Designing a minibinder for a WYL domain-containing protein

The target is a WYL domain-containing protein from Hominiventricola filiformis.

Target sequence: MAAYAKATFGLYQGNKEKVHIQFPNSMCGVFIDRFGKDITFRPVNAEYSECAVDVNVSPQFFGWIFSLGKNVKVTRPVSVVEQMRKAAEEFVENY

Starting binder: KKKKKKKKKKKEEKEEKEKMVQAFIAYFARSINRPAREEIDEIKKIYKEFRKFIKEQLEETEDEEERAYWLWARNMMPSLMREVLENFRRRQ

All structures and effects on binding described here are computed predictions, not laboratory measurements.

1. Briefly, what does p.Arg37Lys + p.Met76Leu do to binding? It greatly improves it, the prediction says. Binder position 37, in helix 2, makes no steady contact either way. In helix 3, Leu76 keeps methionine's packing against target Asn25 and Cys28 but loses Phe41. Binder Trp72 gains target Asn45 and Ala46, binder Arg82 hydrogen-bonds to the target's Ser26 backbone, and binder Gln22 leaves target Thr40. The more compact leucine may let helix 3 settle closer, though neither change is tested alone. This variant becomes the working design.

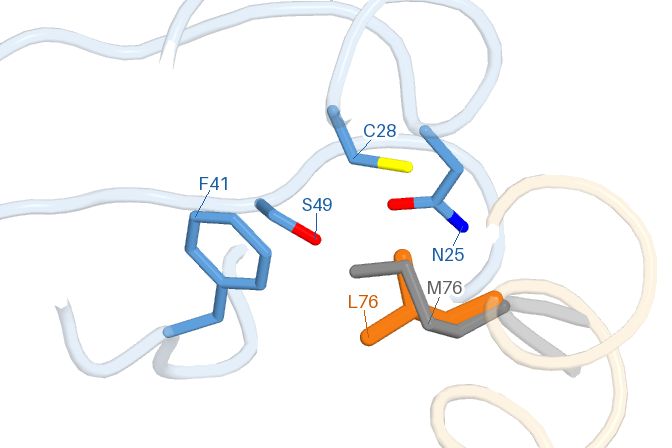
Close-up of p.Met76Leu with target Asn25, Cys28, Phe41 and Ser49, showing the old side chain in gray, the new in orange and target residues in blue. Dashes in these pictures mark polar contacts in a single prediction; a bond that most other predictions lack is treated as absent in the text.

2. If you tried p.Trp72Phe, what would you anticipate for binding? A steep predicted decline. The binder's Trp72 lies against target Phe41, Arg42, Pro43, Asn45 and Ala46 and hydrogen-bonds to Ser49. With phenylalanine, no reliable complex emerges, perhaps because its smaller ring covers less surface and cannot donate a hydrogen bond. Tryptophan stays.

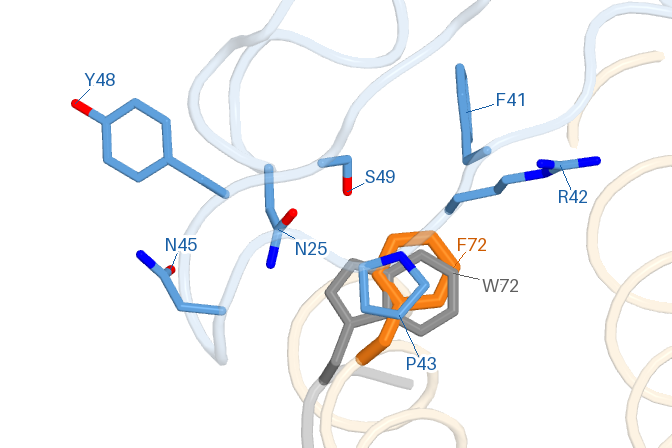
The p.Trp72Phe variant laid onto the earlier pose, near target Phe41, Arg42, Pro43 and Ser49.

3. Suppose p.Trp72Ile were present. Would this be a poorer binder? Yes, a far poorer one, as modelled. Tryptophan's contacts give way to an uncertain placement of the whole binder. Isoleucine is hydrophobic but short and branched, so it probably cannot span the same patch. It is dropped.

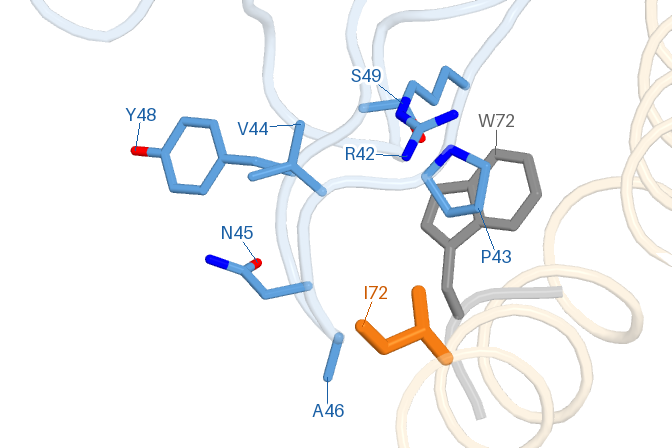
Position 72 in p.Trp72Ile, with target Arg42, Pro43, Asn45 and Ser49.

4. What's the verdict on p.Trp72Leu + p.Arg82Tyr? Unfavorable: much weaker predicted binding. The pair replaces both the binder's broad ring and the arginine that bonds to the target's Ser26 backbone, and no dependable pose results. Losing tryptophan could be explanation enough, so Tyr82 cannot be judged separately. Neither is kept.

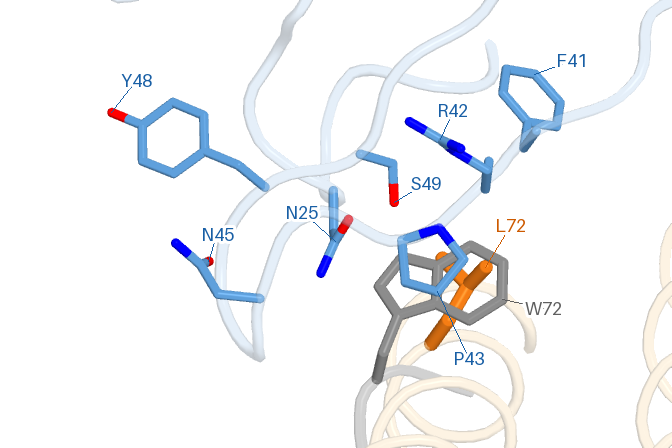
The p.Trp72Leu change beside target Phe41, Arg42, Pro43 and Ser49.

5. Does p.Ser79Asn weaken or strengthen binding? It is predicted to strengthen it. In binder helix 3, Ser79 hydrogen-bonds to the backbone of target Asn25. Asparagine trades that bond for packing against the loop residues Asn25 and Ser26, while binder Trp72 gains a hydrogen bond to the target's Tyr48 backbone. The longer amide may simply fit this polar loop better. Asn79 joins the working design.

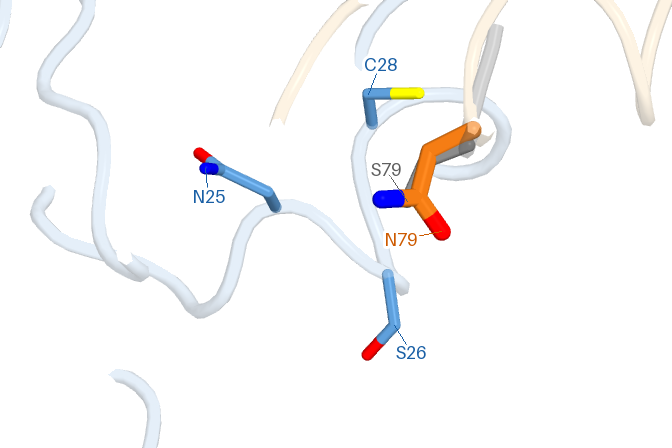
The p.Ser79Asn change with target Asn25, Ser26 and Cys28.

6. Should I worry that p.Asp41Glu + p.Ile43Ala might wreck binding? No, the prediction leaves it about the same. Both binder positions lie in helix 2, without steady target contact before or after. Binder Trp72 picks up packing against target Ser49, to no evident benefit. The pair is set aside.

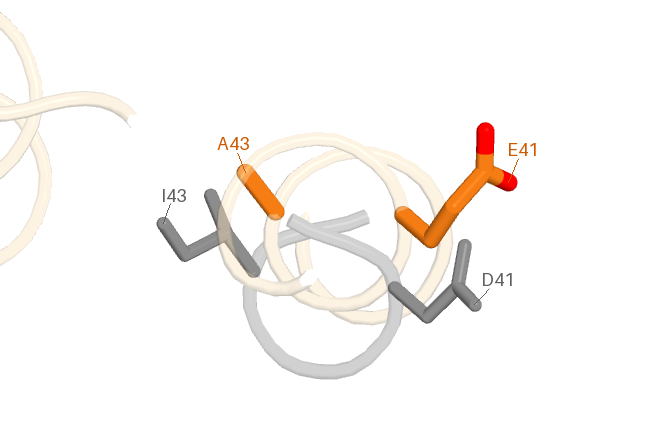
The p.Asp41Glu + p.Ile43Ala changes, with no target residue close enough to draw.

7. In brief, how does p.Asn33Leu affect binding? It improves it in the model. Asn33, in binder helix 1, has no lasting contact, whereas leucine packs against target Ile32, Gly36 and Lys37. A nonpolar side chain plausibly suits the isoleucine, the exposed glycine and the hydrocarbon stem of the lysine. Leu33 is carried forward.

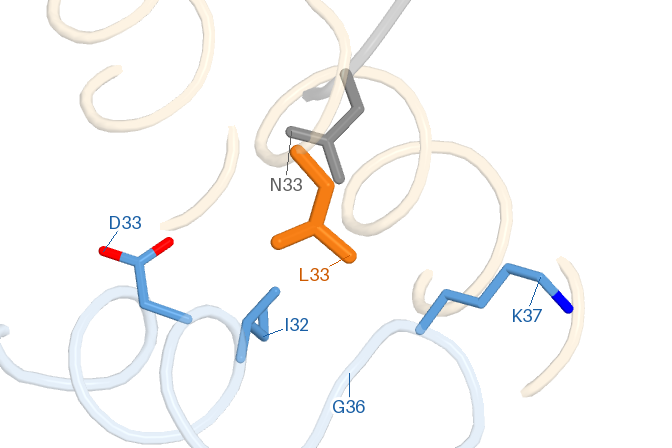
The p.Asn33Leu change among target Ile32, Asp33, Gly36 and Lys37.

8. What would you expect from p.Ala29Leu? A large decline in predicted binding. Binder Ala29, a turn before Leu33, already nestles against target Ile32 and Lys37. Leucine keeps these and reaches Ile39, but binder Ile25 loses target Phe41, and binder Leu33 loses target Ile32 and Gly36. The extra bulk seems to prop helix 1 away from the surface. Alanine stays.

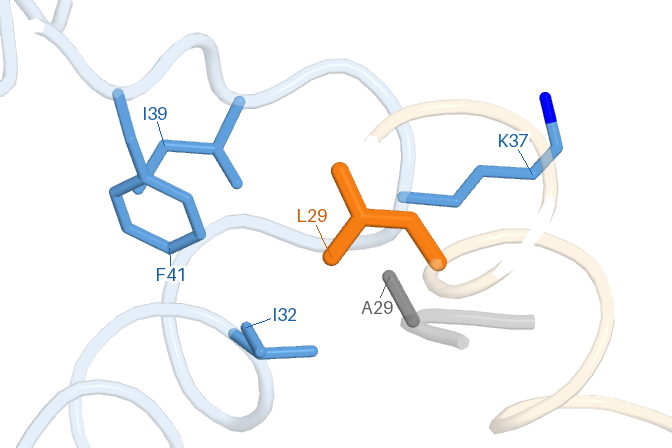
The p.Ala29Leu change with target Ile32, Lys37, Ile39 and Phe41.

9. Suppose the binder carried p.Lys44Arg. Would it bind more poorly? No, about as well as before, by prediction. The change preserves a positive charge in helix 2, and neither side chain steadily meets the target. It is not adopted.

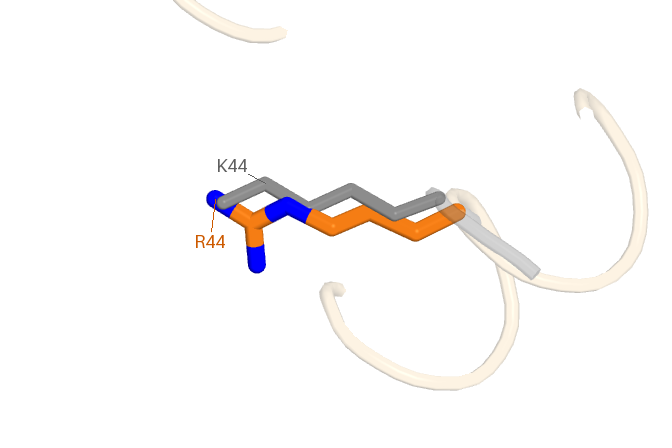
The p.Lys44Arg change, with no target residue near enough to show.

10. What's the binding verdict on p.Leu71Val + p.Trp72Ser? Unfavorable: far weaker, as computed. Binder Leu71 only grazes target Ala46, but Trp72 supplies extensive packing and hydrogen bonds to target Tyr48 and Ser49. The variant has no trustworthy pose. Tiny serine is the likelier cause, given the other replacements at 72, although it is not isolated here. Both changes are discarded.

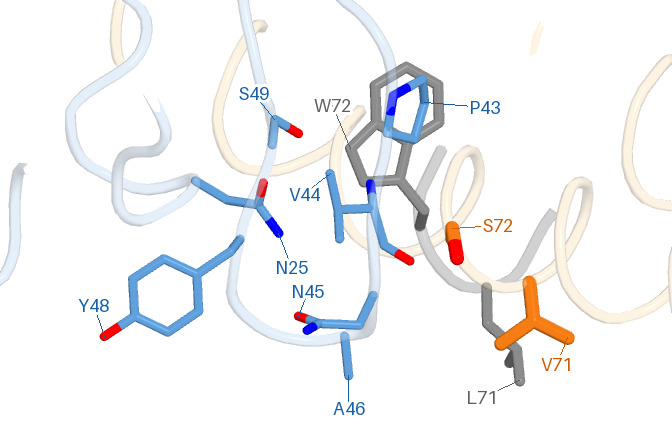
The p.Leu71Val + p.Trp72Ser changes near target Pro43, Asn45, Ala46 and Ser49.

11. Does p.Ala26Ser weaken or strengthen binding? Neither; the prediction holds steady. Ala26, in binder helix 1, brushes target Lys37, and serine adds a hydrogen bond to that residue's backbone. The bond may only repay the cost of displacing water. The working design keeps alanine.

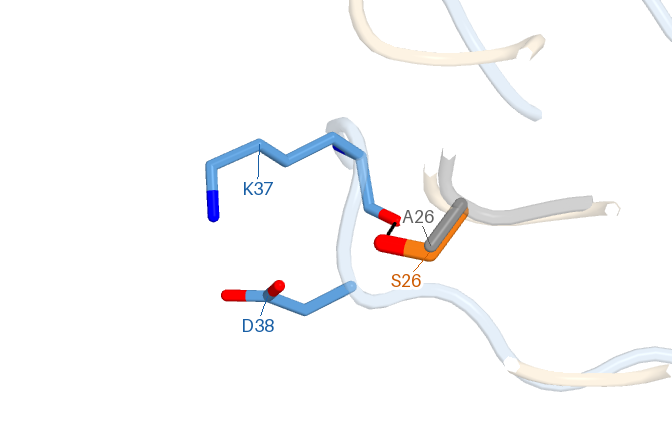
The p.Ala26Ser change beside target Lys37 and Asp38.

12. Is there reason to fear that p.Leu76Glu might wreck binding? Yes, it is predicted to worsen sharply. In the working design, Leu76 rests against target Asn25, Cys28 and Phe41. Glutamate yields no convincing complex, probably because burying a charge in this largely nonpolar spot is costly. Leucine remains.

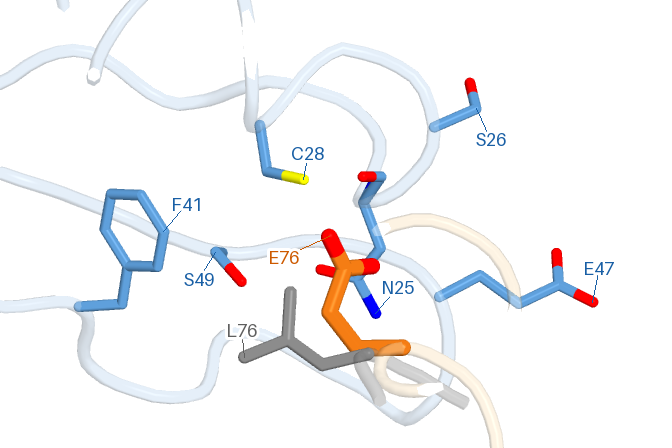
The p.Leu76Glu variant laid onto the earlier pose, near target Asn25, Cys28 and Phe41.

13. Briefly, what does p.Lys10Thr + p.Glu60Ile do to binding? It has no real predicted effect. These binder positions, in helices 1 and 2, lose their charges but have no steady contact in either form. Neither change is retained.

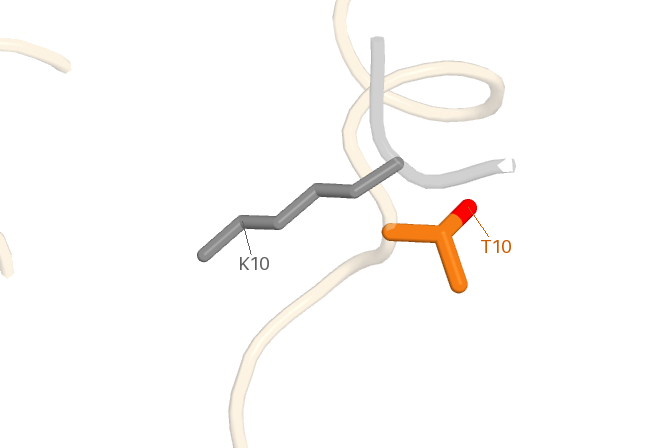
The p.Lys10Thr change, with no target residue within drawing range.

14. If you tried p.Asn79Thr, what would you anticipate? A decline in modelled binding. Threonine keeps the packing on target Asn25 and Ser26 and restores the backbone hydrogen bond that serine made. However, binder Trp72 loses its bond to target Tyr48, and binder Leu76 loses target Phe41. Both hydroxyl side chains trail asparagine, suggesting that the seating of helix 3 matters more than this local bond. Asn79 stays.

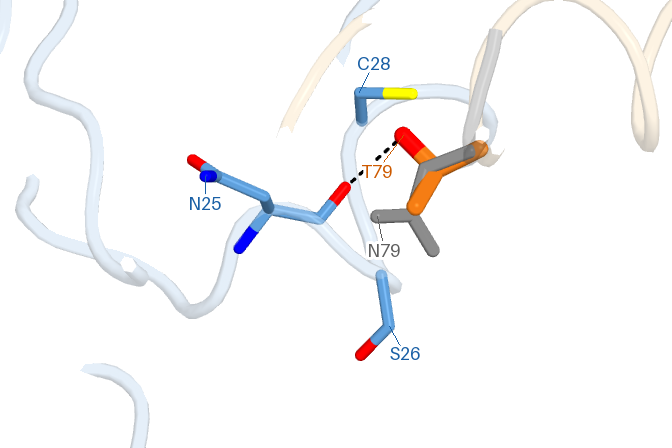
The p.Asn79Thr change with target Asn25, Ser26 and Cys28.

15. Suppose p.Leu71Phe + p.Glu83Asn were present. Would binding suffer? No, it is expected to stay about level. Binder Phe71 skims target Ala46 just as leucine does. At binder position 83, glutamate's packing on target Gly29 becomes a light touch on Cys28 and Gly29. Both positions seem peripheral, and the pair is left out.

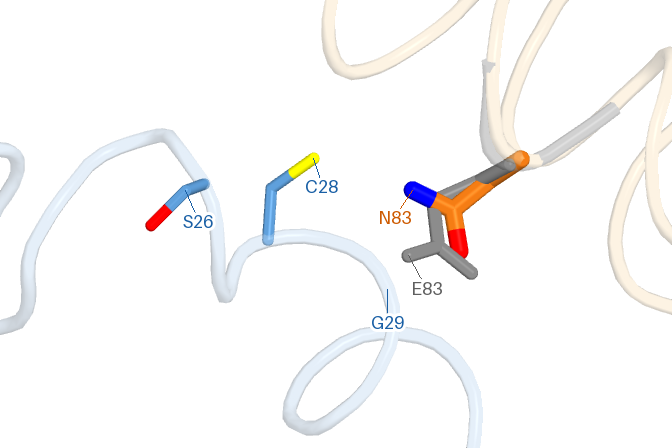
The p.Glu83Asn change near target Ser26, Cys28 and Gly29.

16. What's the verdict on p.Arg34Asn + p.Thr61Ala? Indifferent: no real change in predicted binding. Both sit in binder loops, and neither old nor new side chains hold on to the target. The working design is unchanged.

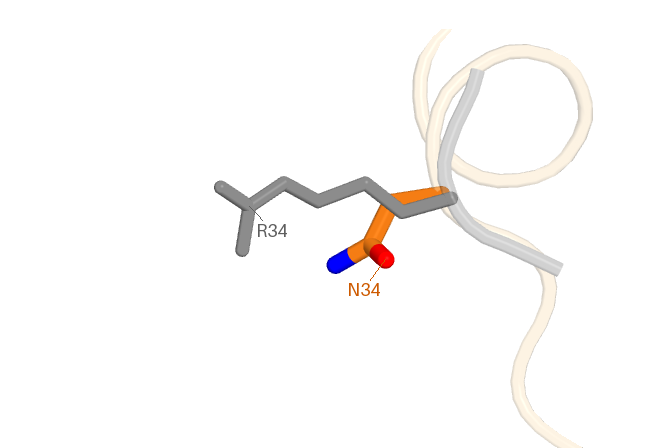
The p.Arg34Asn change, with no target residue close enough to appear.

17. Does p.Asp41Glu alone weaken or strengthen binding? Neither, according to the model. The binder's acidic side chain grows by one carbon and still finds no steady partner on the target. Aspartate is kept.

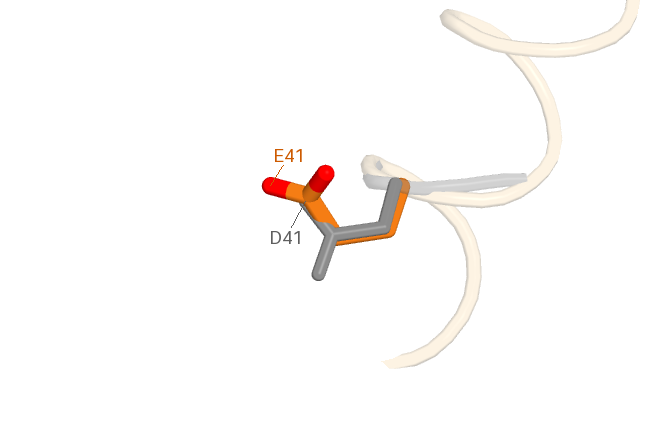
The p.Asp41Glu change, with no target residue near enough to draw.

18. Should I worry that p.Leu71Met might wreck binding? No, it appears to leave predicted binding alone. Like leucine and phenylalanine, methionine at this binder position makes only glancing contact with target Ala46. It is not taken up.

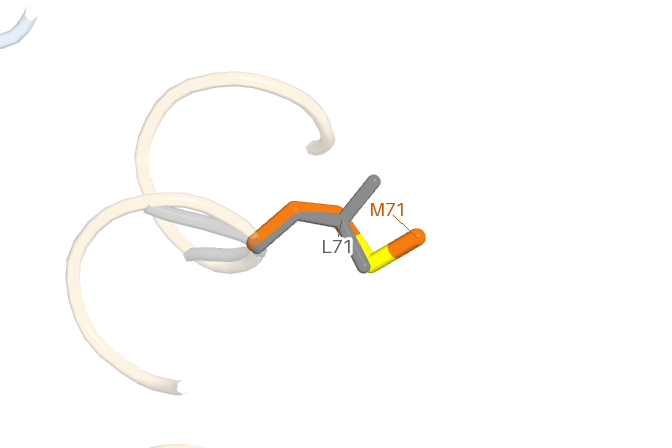
The p.Leu71Met change, with no target residue shown nearby.

The best design overall is variant 7, carrying p.Asn33Leu + p.Arg37Lys + p.Met76Leu + p.Ser79Asn. It is predicted to bind far better than the starting binder, with a confidently modelled interface.

Final binder: KKKKKKKKKKKEEKEEKEKMVQAFIAYFARSILRPAKEEIDEIKKIYKEFRKFIKEQLEETEDEEERAYWLWARNLMPNLMREVLENFRRRQ

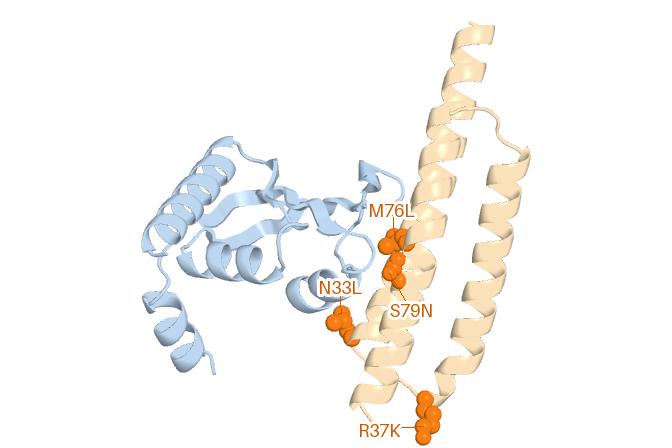
The final complex, with the target in pale blue, the binder in pale orange and side chains that differ from the start as orange spheres.

The predictions favor a binder that grips this target with helices 1 and 3. On helix 3, they favor tryptophan at 72, spread over target Phe41, Arg42, Pro43, Asn45 and Ala46 and hydrogen-bonded to Ser49 and the Tyr48 backbone. Position 76 suits a nonpolar residue such as leucine against target Cys28 and Phe41, and position 79 prefers asparagine to serine or threonine beside target Asn25 and Ser26. On helix 1, they favor a small alanine at 29 and leucine at 33, covering target Ile32 and Lys37. Binder Gln22, Ile25, Tyr69, Asn75, Leu80 and Arg82 add supporting contacts, though none is varied alone.

The predictions argue against a smaller residue at binder position 72, a negative charge at 76 and bulk at 29. Changes at the fringe or away from the interface offer little by themselves, and an added contact can be a poor bargain when it unsettles its neighbors.